# Side-chain swaps in a minibinder against a DUF1573 protein

The target was a DUF1573 domain-containing protein from the Bacteroidota/Chlorobiota group.

Target sequence: MNKWIFSLIVGIFFQINAFSQDSTQVIRDTIFAPDAPRITFTSNTFHFGNLKMGNSVSHTFEFTNTGKKDLKILSVQTSCNCTTTLLEKKIIRPGEKGRITVIYTPKPNQKNEQKKVILVISNAINKEELLYMTGFVEP

Starting binder sequence: GVSEEELKEYEKYSFKRWFKVFREFKKQAAIDNGEEVELPDKPSDKDYDEFKKMFDENVEDIKEALAQ

Predicted structure:
């Protein structure tokens, strides 16, 4: 039973067949962005639980620049004006941490299950990242 | 630095990613505003113009990030 010979042959075939497209894309990505900044969030979702109408909830999304060049936050947008954001630093050095604070204040018509989305745009290789605030709003 | 061809290839890749993410964002924004919107599966010229404006405004930062 030659499982390691089979693994080598199957591995080569998979890479050759995906190779005509996947390896070209991988090589191109490596050439284009060998040291590019990368924004890595500890978590992209915060569950705020039960929030009573009339109150607000706040959460700070922490991220790290896991790339080798300066990370620049270009835009932070929210899915509605019921949500506000605070960006502590616009430029994050390699290995440094950054923070985006999000505050959700439900509007009168926003009860029961709620999901709010934040769009973070940067110069990172993963240029567009979504963050989520989810929970239940009690009347 | 970054060649014109490399930048064009990155722009194409960036637009595809931007459209997928932005479509999800627009869908949630419509839900938050109590609206029903039809969101096409394929990008329009208007979508590209919106993307291109932001891309061009940051092109020097993008070039710097891509450079070796």
């Amino acid at each position: 039973m030659n499982k390691w010979i089979f693994s080598l042959i199957v591995g080569i075939f998979f890479q050759i067949n995906a190779f005509s497209q996947d390896s070209t894309q991988v090589i191109r990505d490596t050439i284009f962005a060998p040291d590019a900044p990368r924004i890595t969030f500890t978590s992209n979702t915060f569950h705020f639980g039960n929030l009573k109408m009339g109150n607000s909830v706040s959460h700070t999304f922490e991220f790290t620049n896991t790339g080798k060049k300066d990370l620049k936050i270009l835009s932070v947008q929210t899915s509605c004006n019921c949500t506000t954001t605070l960006l502590e630093k616009k430029i994050i050095r390699p290995g440094e941490k950054g923070r985006i604070t999000v505050i959700y204040t439900p509007k009168p018509n926003q009860k029961n299950e709620q999901k709010k989305v934040i769009l973070v745009i940067s110069n990172a290789i993963n240029k567009e990242e979504l963050l989520y605030m989810t929970g239940f709003v009690e009347p | 630095g970054v060649s014109e061809e490399e930048l064009k290839e990155y722009e194409k890749y960036s637009f595809k990613r931007w459209f997928k993410v932005f479509r999800e964002f627009k869908k949630q924004a419509a839900i938050d505003n109590g609206e029903e919107v039809e969101l096409p599966d394929k990008p329009s010229d208007k979508d590209y113009d919106e993307f291109k404006k932001m891309f061009d405004e940051n092109v020097e930062d993008i070039k710097e990030a891509l450079a070796q």

All structures and binding outcomes here are computational predictions, not measurements.

## 1. A29P

A29P, in the binder's first helix, sharply lowered predicted affinity relative to the starting design, which remained the parent. The alanine had rested against target S79, whereas the mutant could not be placed reliably on the target. Proline lacks a backbone NH and may have distorted the helix.

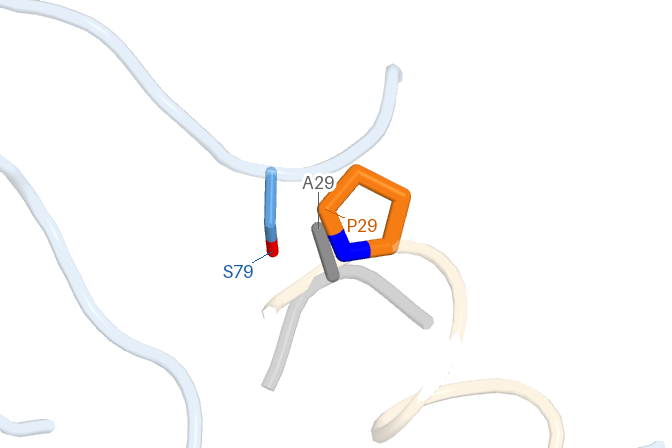
A29P beside target S79, with the old side chain in gray, the new one in orange and the target in blue. These views use one predicted model apiece and draw its polar contacts as dashes; the description keeps to bonds found in a majority of the models.

## 2. E24R

The first-helix swap E24R was predicted to be tolerated, and the parent was retained. Arginine still lay against target L130 but lost the glutamate's hydrogen bond to target Y132. Neither that bond nor the negative charge appeared essential.

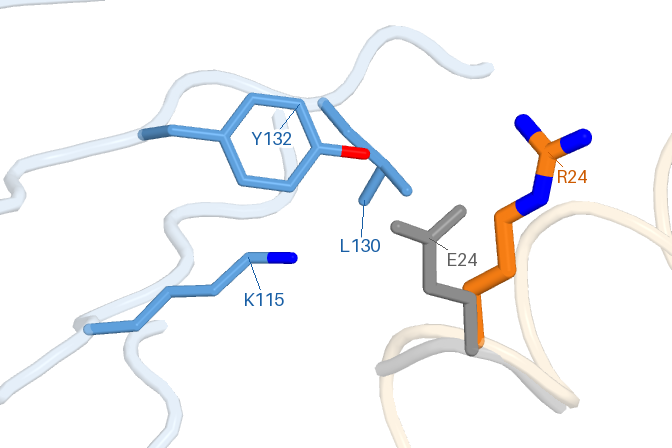
E24R with target K115, L130 and Y132.

## 3. Y13I

With Y13I in the first helix, computed binding stayed level, and the swap was not kept. Tyrosine had no consistent partner, while isoleucine met target R28 and F32. Contacts lost elsewhere, with target N126 and L74, may have offset this packing.

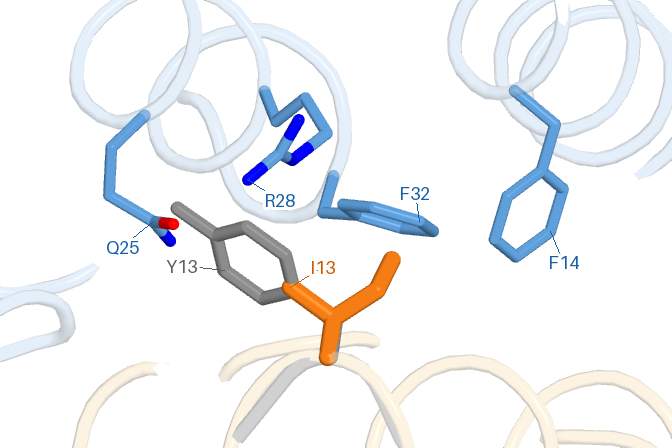
Y13I with target Q25, R28 and F32, the old binder overlaid on the new pose.

## 4. S14R

Predicted affinity was higher with S14R in the first helix, and this mutant became the parent. Serine had only grazed target E128, whereas the longer, positive arginine formed salt bridges with target D29 and E128. Binder E24 also gained a salt bridge to target K115. These charge pairs probably outweighed the losses, which included the bridge between binder D61 and target K72.

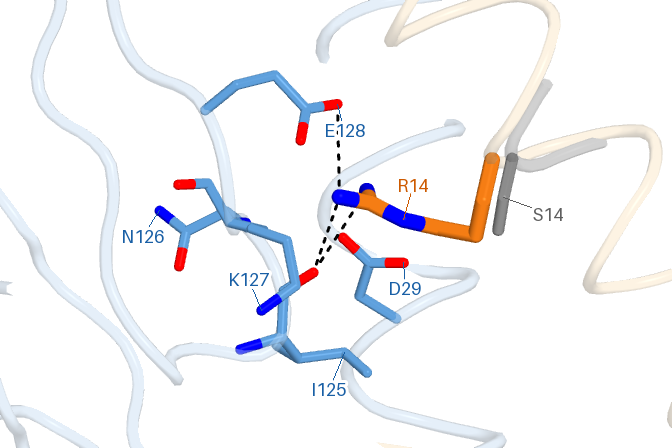
S14R with target D29 and I125 through E128, the old binder overlaid on the new pose.

## 5. F25L

F25L, in the first helix, was predicted to destabilize the complex severely and was discarded. Phenylalanine had spanned target Q77, T78, S79, V117 and L119. Leucine no longer reached target Q77 or T78, and the binder shifted position. Both side chains are hydrophobic, so this patch seemed to need the breadth of the flat ring.

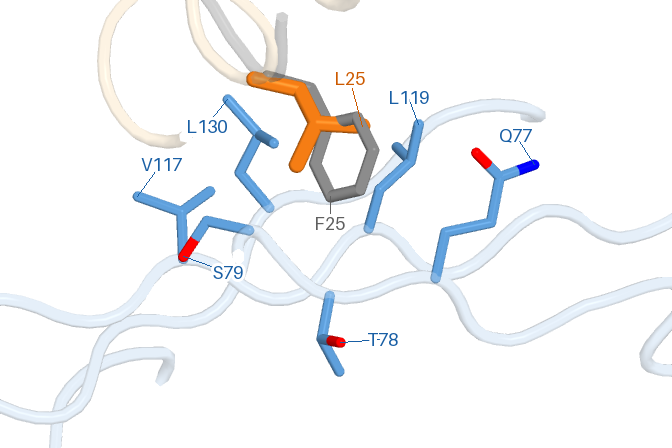
F25L with target Q77, T78, S79, V117 and L119.

## 6. A29S+A65M

Computed binding went up with A29S+A65M, one swap in each helix, and both passed into the new parent. Serine met target S79 more lightly than alanine had. Binder A65 had only skimmed the surface, while methionine settled against target A36 and I125, and binder E9 and Y13 gained contact with target F32. The added nonpolar packing was a plausible cause, but neither swap was tested alone.

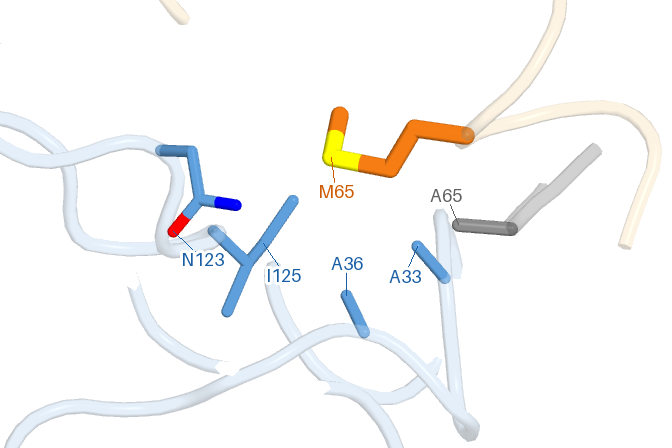
A65M with target A33, A36, N123 and I125.

## 7. V21F

The predicted effect of V21F, in the first helix, was negative, so valine stayed. Both side chains contacted target E128 and L130. The ring added bulk without finding a new partner and may have fitted less well, although the contacts did not establish this.

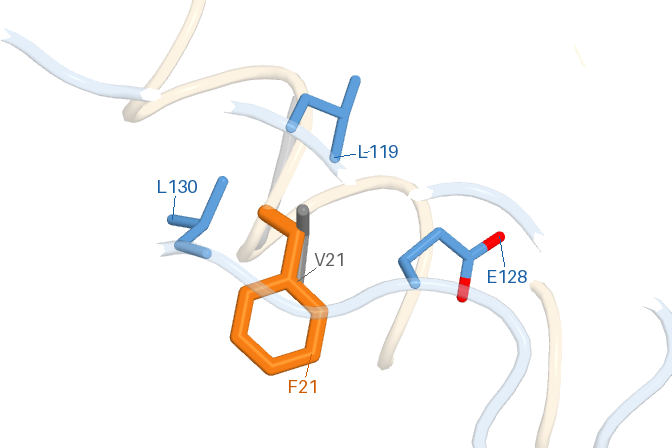
V21F with target L119, E128 and L130.

## 8. Q28F

Q28F, in the first helix, left predicted affinity about the same and was not adopted. Phenylalanine remained against target K115 and V117 but gave up glutamine's contact with target S79 and its hydrogen bond to the target K115 backbone. Binder E24 also lost its salt bridge to that lysine. Packing by the broad ring may have compensated.

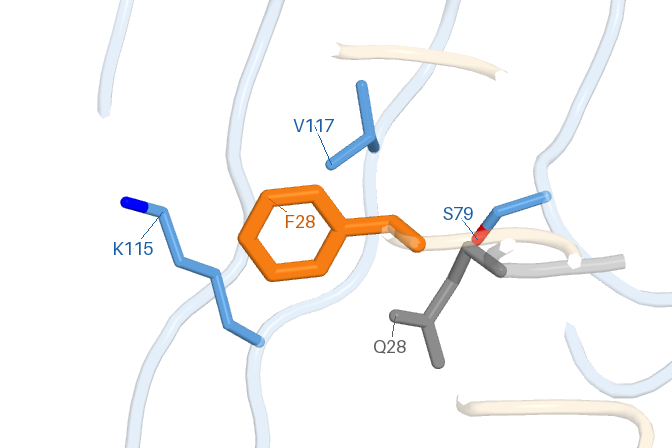
Q28F with target S79, K115 and V117.

## 9. E9W+Y10T

The double mutant E9W+Y10T, altered early in the first helix, had lower predicted affinity and was dropped. Both original residues had leaned on target F32, with the tyrosine also reaching target I125. Tryptophan met target R28 instead, and threonine had no lasting contact. The binder moved, and its R14 lost the salt bridge to target E128. Uncovering target F32 probably contributed, though the two swaps could not be judged separately.

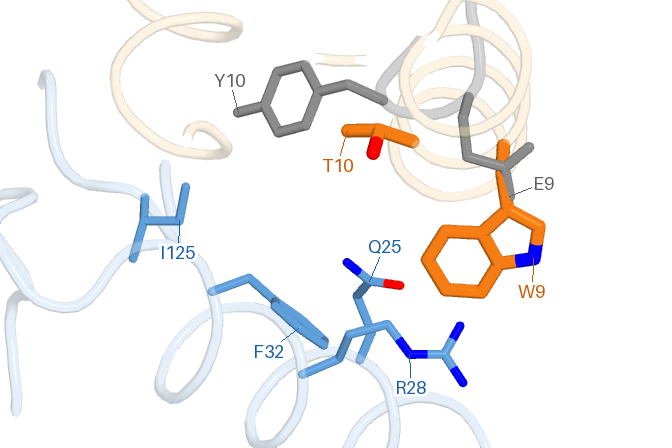
E9W+Y10T with target Q25, R28, F32 and I125.

## 10. S29A+D32G

Computed binding went down steeply with S29A+D32G, late in the first helix, and the parent was retained. Alanine restored packing against target S79. Aspartate had hydrogen-bonded to that serine, touched target C80 and formed a salt bridge with target K116, whereas glycine offered only a backbone hydrogen bond to the lysine. Since earlier parents had carried A29, glycine was the likelier cause, through lost contacts or a looser helix, but it was not tested alone.

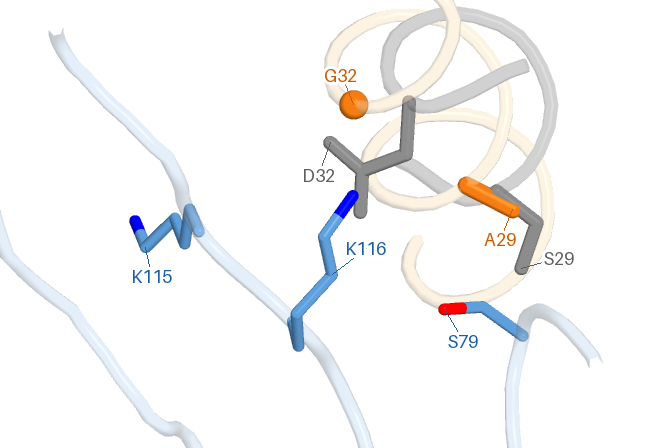
S29A+D32G with target S79, K115 and K116, the old binder overlaid on the new pose.

## 11. Q28M

The first-helix swap Q28M was predicted to be damaging and was rejected. Methionine kept contact with target K115 and V117 but lost target S79 and the backbone hydrogen bond, and the salt bridge from binder E24 disappeared. The tolerated Q28F mutant had shared these losses, so they did not explain the difference. A flexible methionine may have compensated less well than a rigid ring.

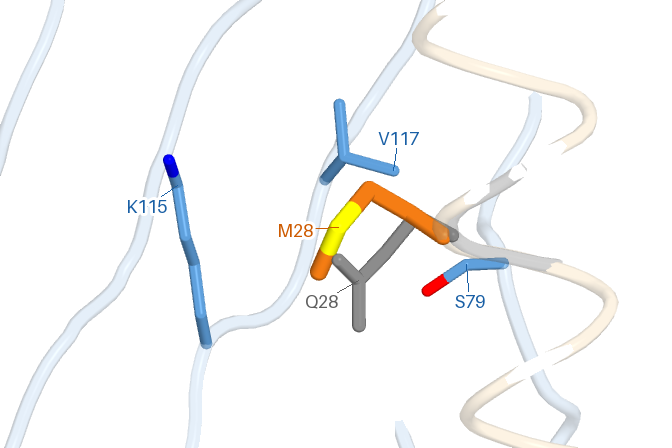
Q28M with target S79, K115 and V117.

## 12. Q68A

Q68A, at the binder's C-terminus, had a neutral predicted effect and was not carried forward. Glutamine had lain against target K69, while alanine only brushed target D35 and K69. This terminal contact apparently contributed little.

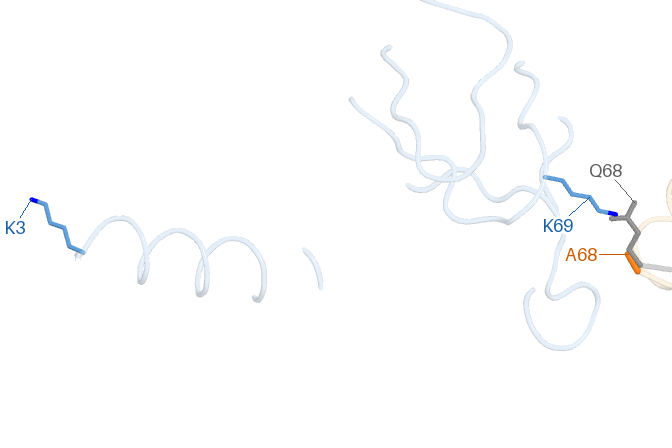
Q68A with target K3 and K69.

## 13. E6K

E6K, near the start of the first helix, was predicted to be advantageous, making this mutant the parent. Glutamate had scarcely reached target F32, but lysine lay against it and hydrogen-bonded to its backbone. Binder R14 also gained contact with target K127. Lysine probably suited the site because it combines a long nonpolar stem with a hydrogen-bond donor.

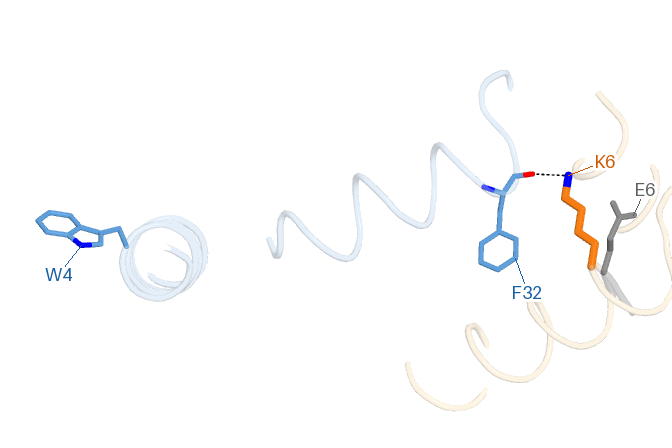
E6K with target W4 and F32.

## 14. S29L

Computed binding held steady with S29L in the first helix, so serine stayed. Leucine made fuller contact with target S79, while binder R14 lost touch with target K127. The position seemed to have room for a larger side chain without rewarding it.

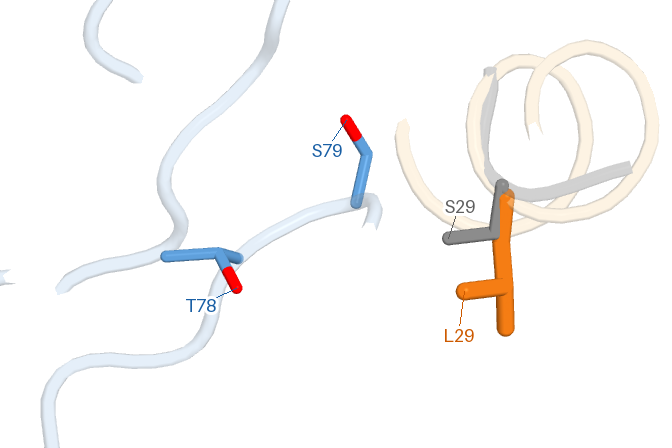
S29L with target T78 and S79.

## 15. D32N

D32N, in the first helix, was predicted to be tolerated but was not kept. Asparagine preserved the hydrogen bond to target S79 and the packing against target S79, C80 and K116. It lost the salt bridge and gained a hydrogen bond to the target K115 backbone. Shape and hydrogen bonding therefore appeared sufficient here without a charge.

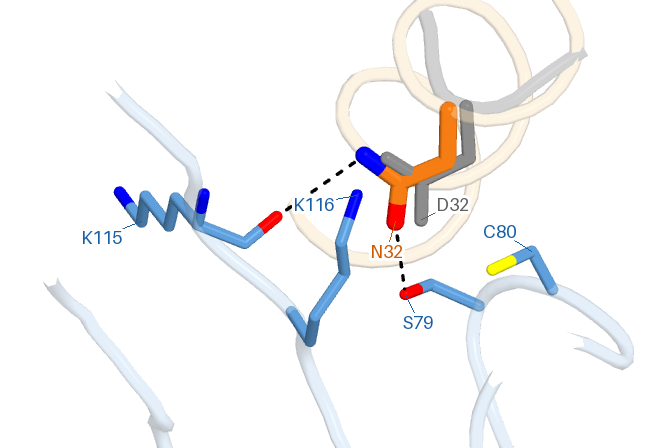
D32N with target S79, C80, K115 and K116.

## 16. Q68H

Predicted affinity was essentially unchanged by the C-terminal swap Q68H, and the parent stood. In this parent, glutamine rested on target P34, whereas histidine made only glancing contact with target P34, D35 and K69. As with alanine, loosening the terminal contact had no evident cost.

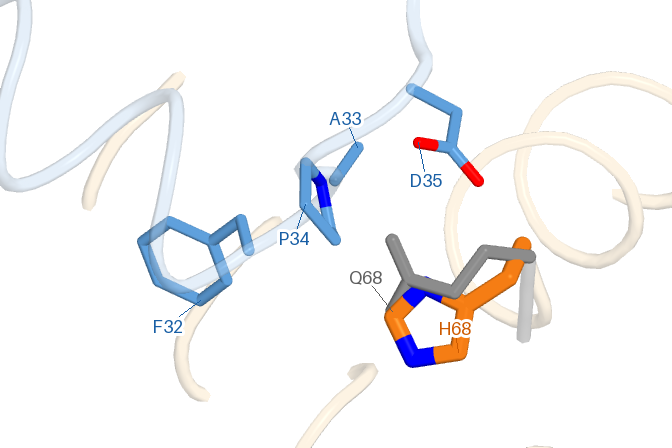
Q68H with target F32, A33, P34 and D35.

## Final design and predicted preferences

The best design was E6K+S14R+A29S+A65M. Its predicted affinity was much higher than that of the starting binder, and its interface was modelled with confidence.

Final binder sequence: GVSEEKLKEYEKYRFKRWFKVFREFKKQSAIDNGEEVELPDKPSDKDYDEFKKMFDENVEDIKEMLAQ

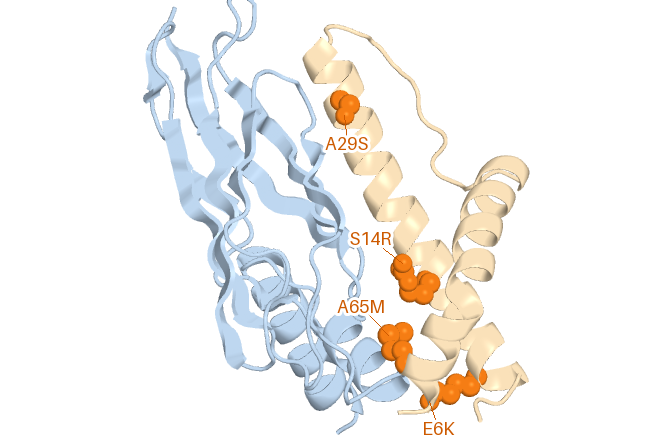
The final complex, with the target in pale blue, the binder in pale orange and side chains that differ from the start as orange spheres.

The predictions favored an interface carried mainly by the binder's first helix. They preferred a broad aromatic ring at binder position 25, over target Q77, T78, S79 and L119, and a compact hydrophobic residue at position 21. Binder position 32 suited a short hydrogen-bonding side chain, aspartate or asparagine, facing target S79 and K116. Position 28 accepted glutamine or phenylalanine.

Long, positive side chains were favored at binder position 14, near target E128, and position 6, beside target F32. Binder E9, Y10, Y13 and L66 also covered that phenylalanine. From the second helix, binder M65 supplied nonpolar contact with target A36 and I125, although its predicted benefit was seen only together with A29S. Binder positions 13, 24 and 68 tolerated the swaps tried.

The predictions argued against proline at binder position 29, leucine at 25, phenylalanine at 21 and methionine at 28. On the less direct evidence of double mutants, they also disfavored glycine at 32 and swaps at 9 and 10 that uncovered target F32.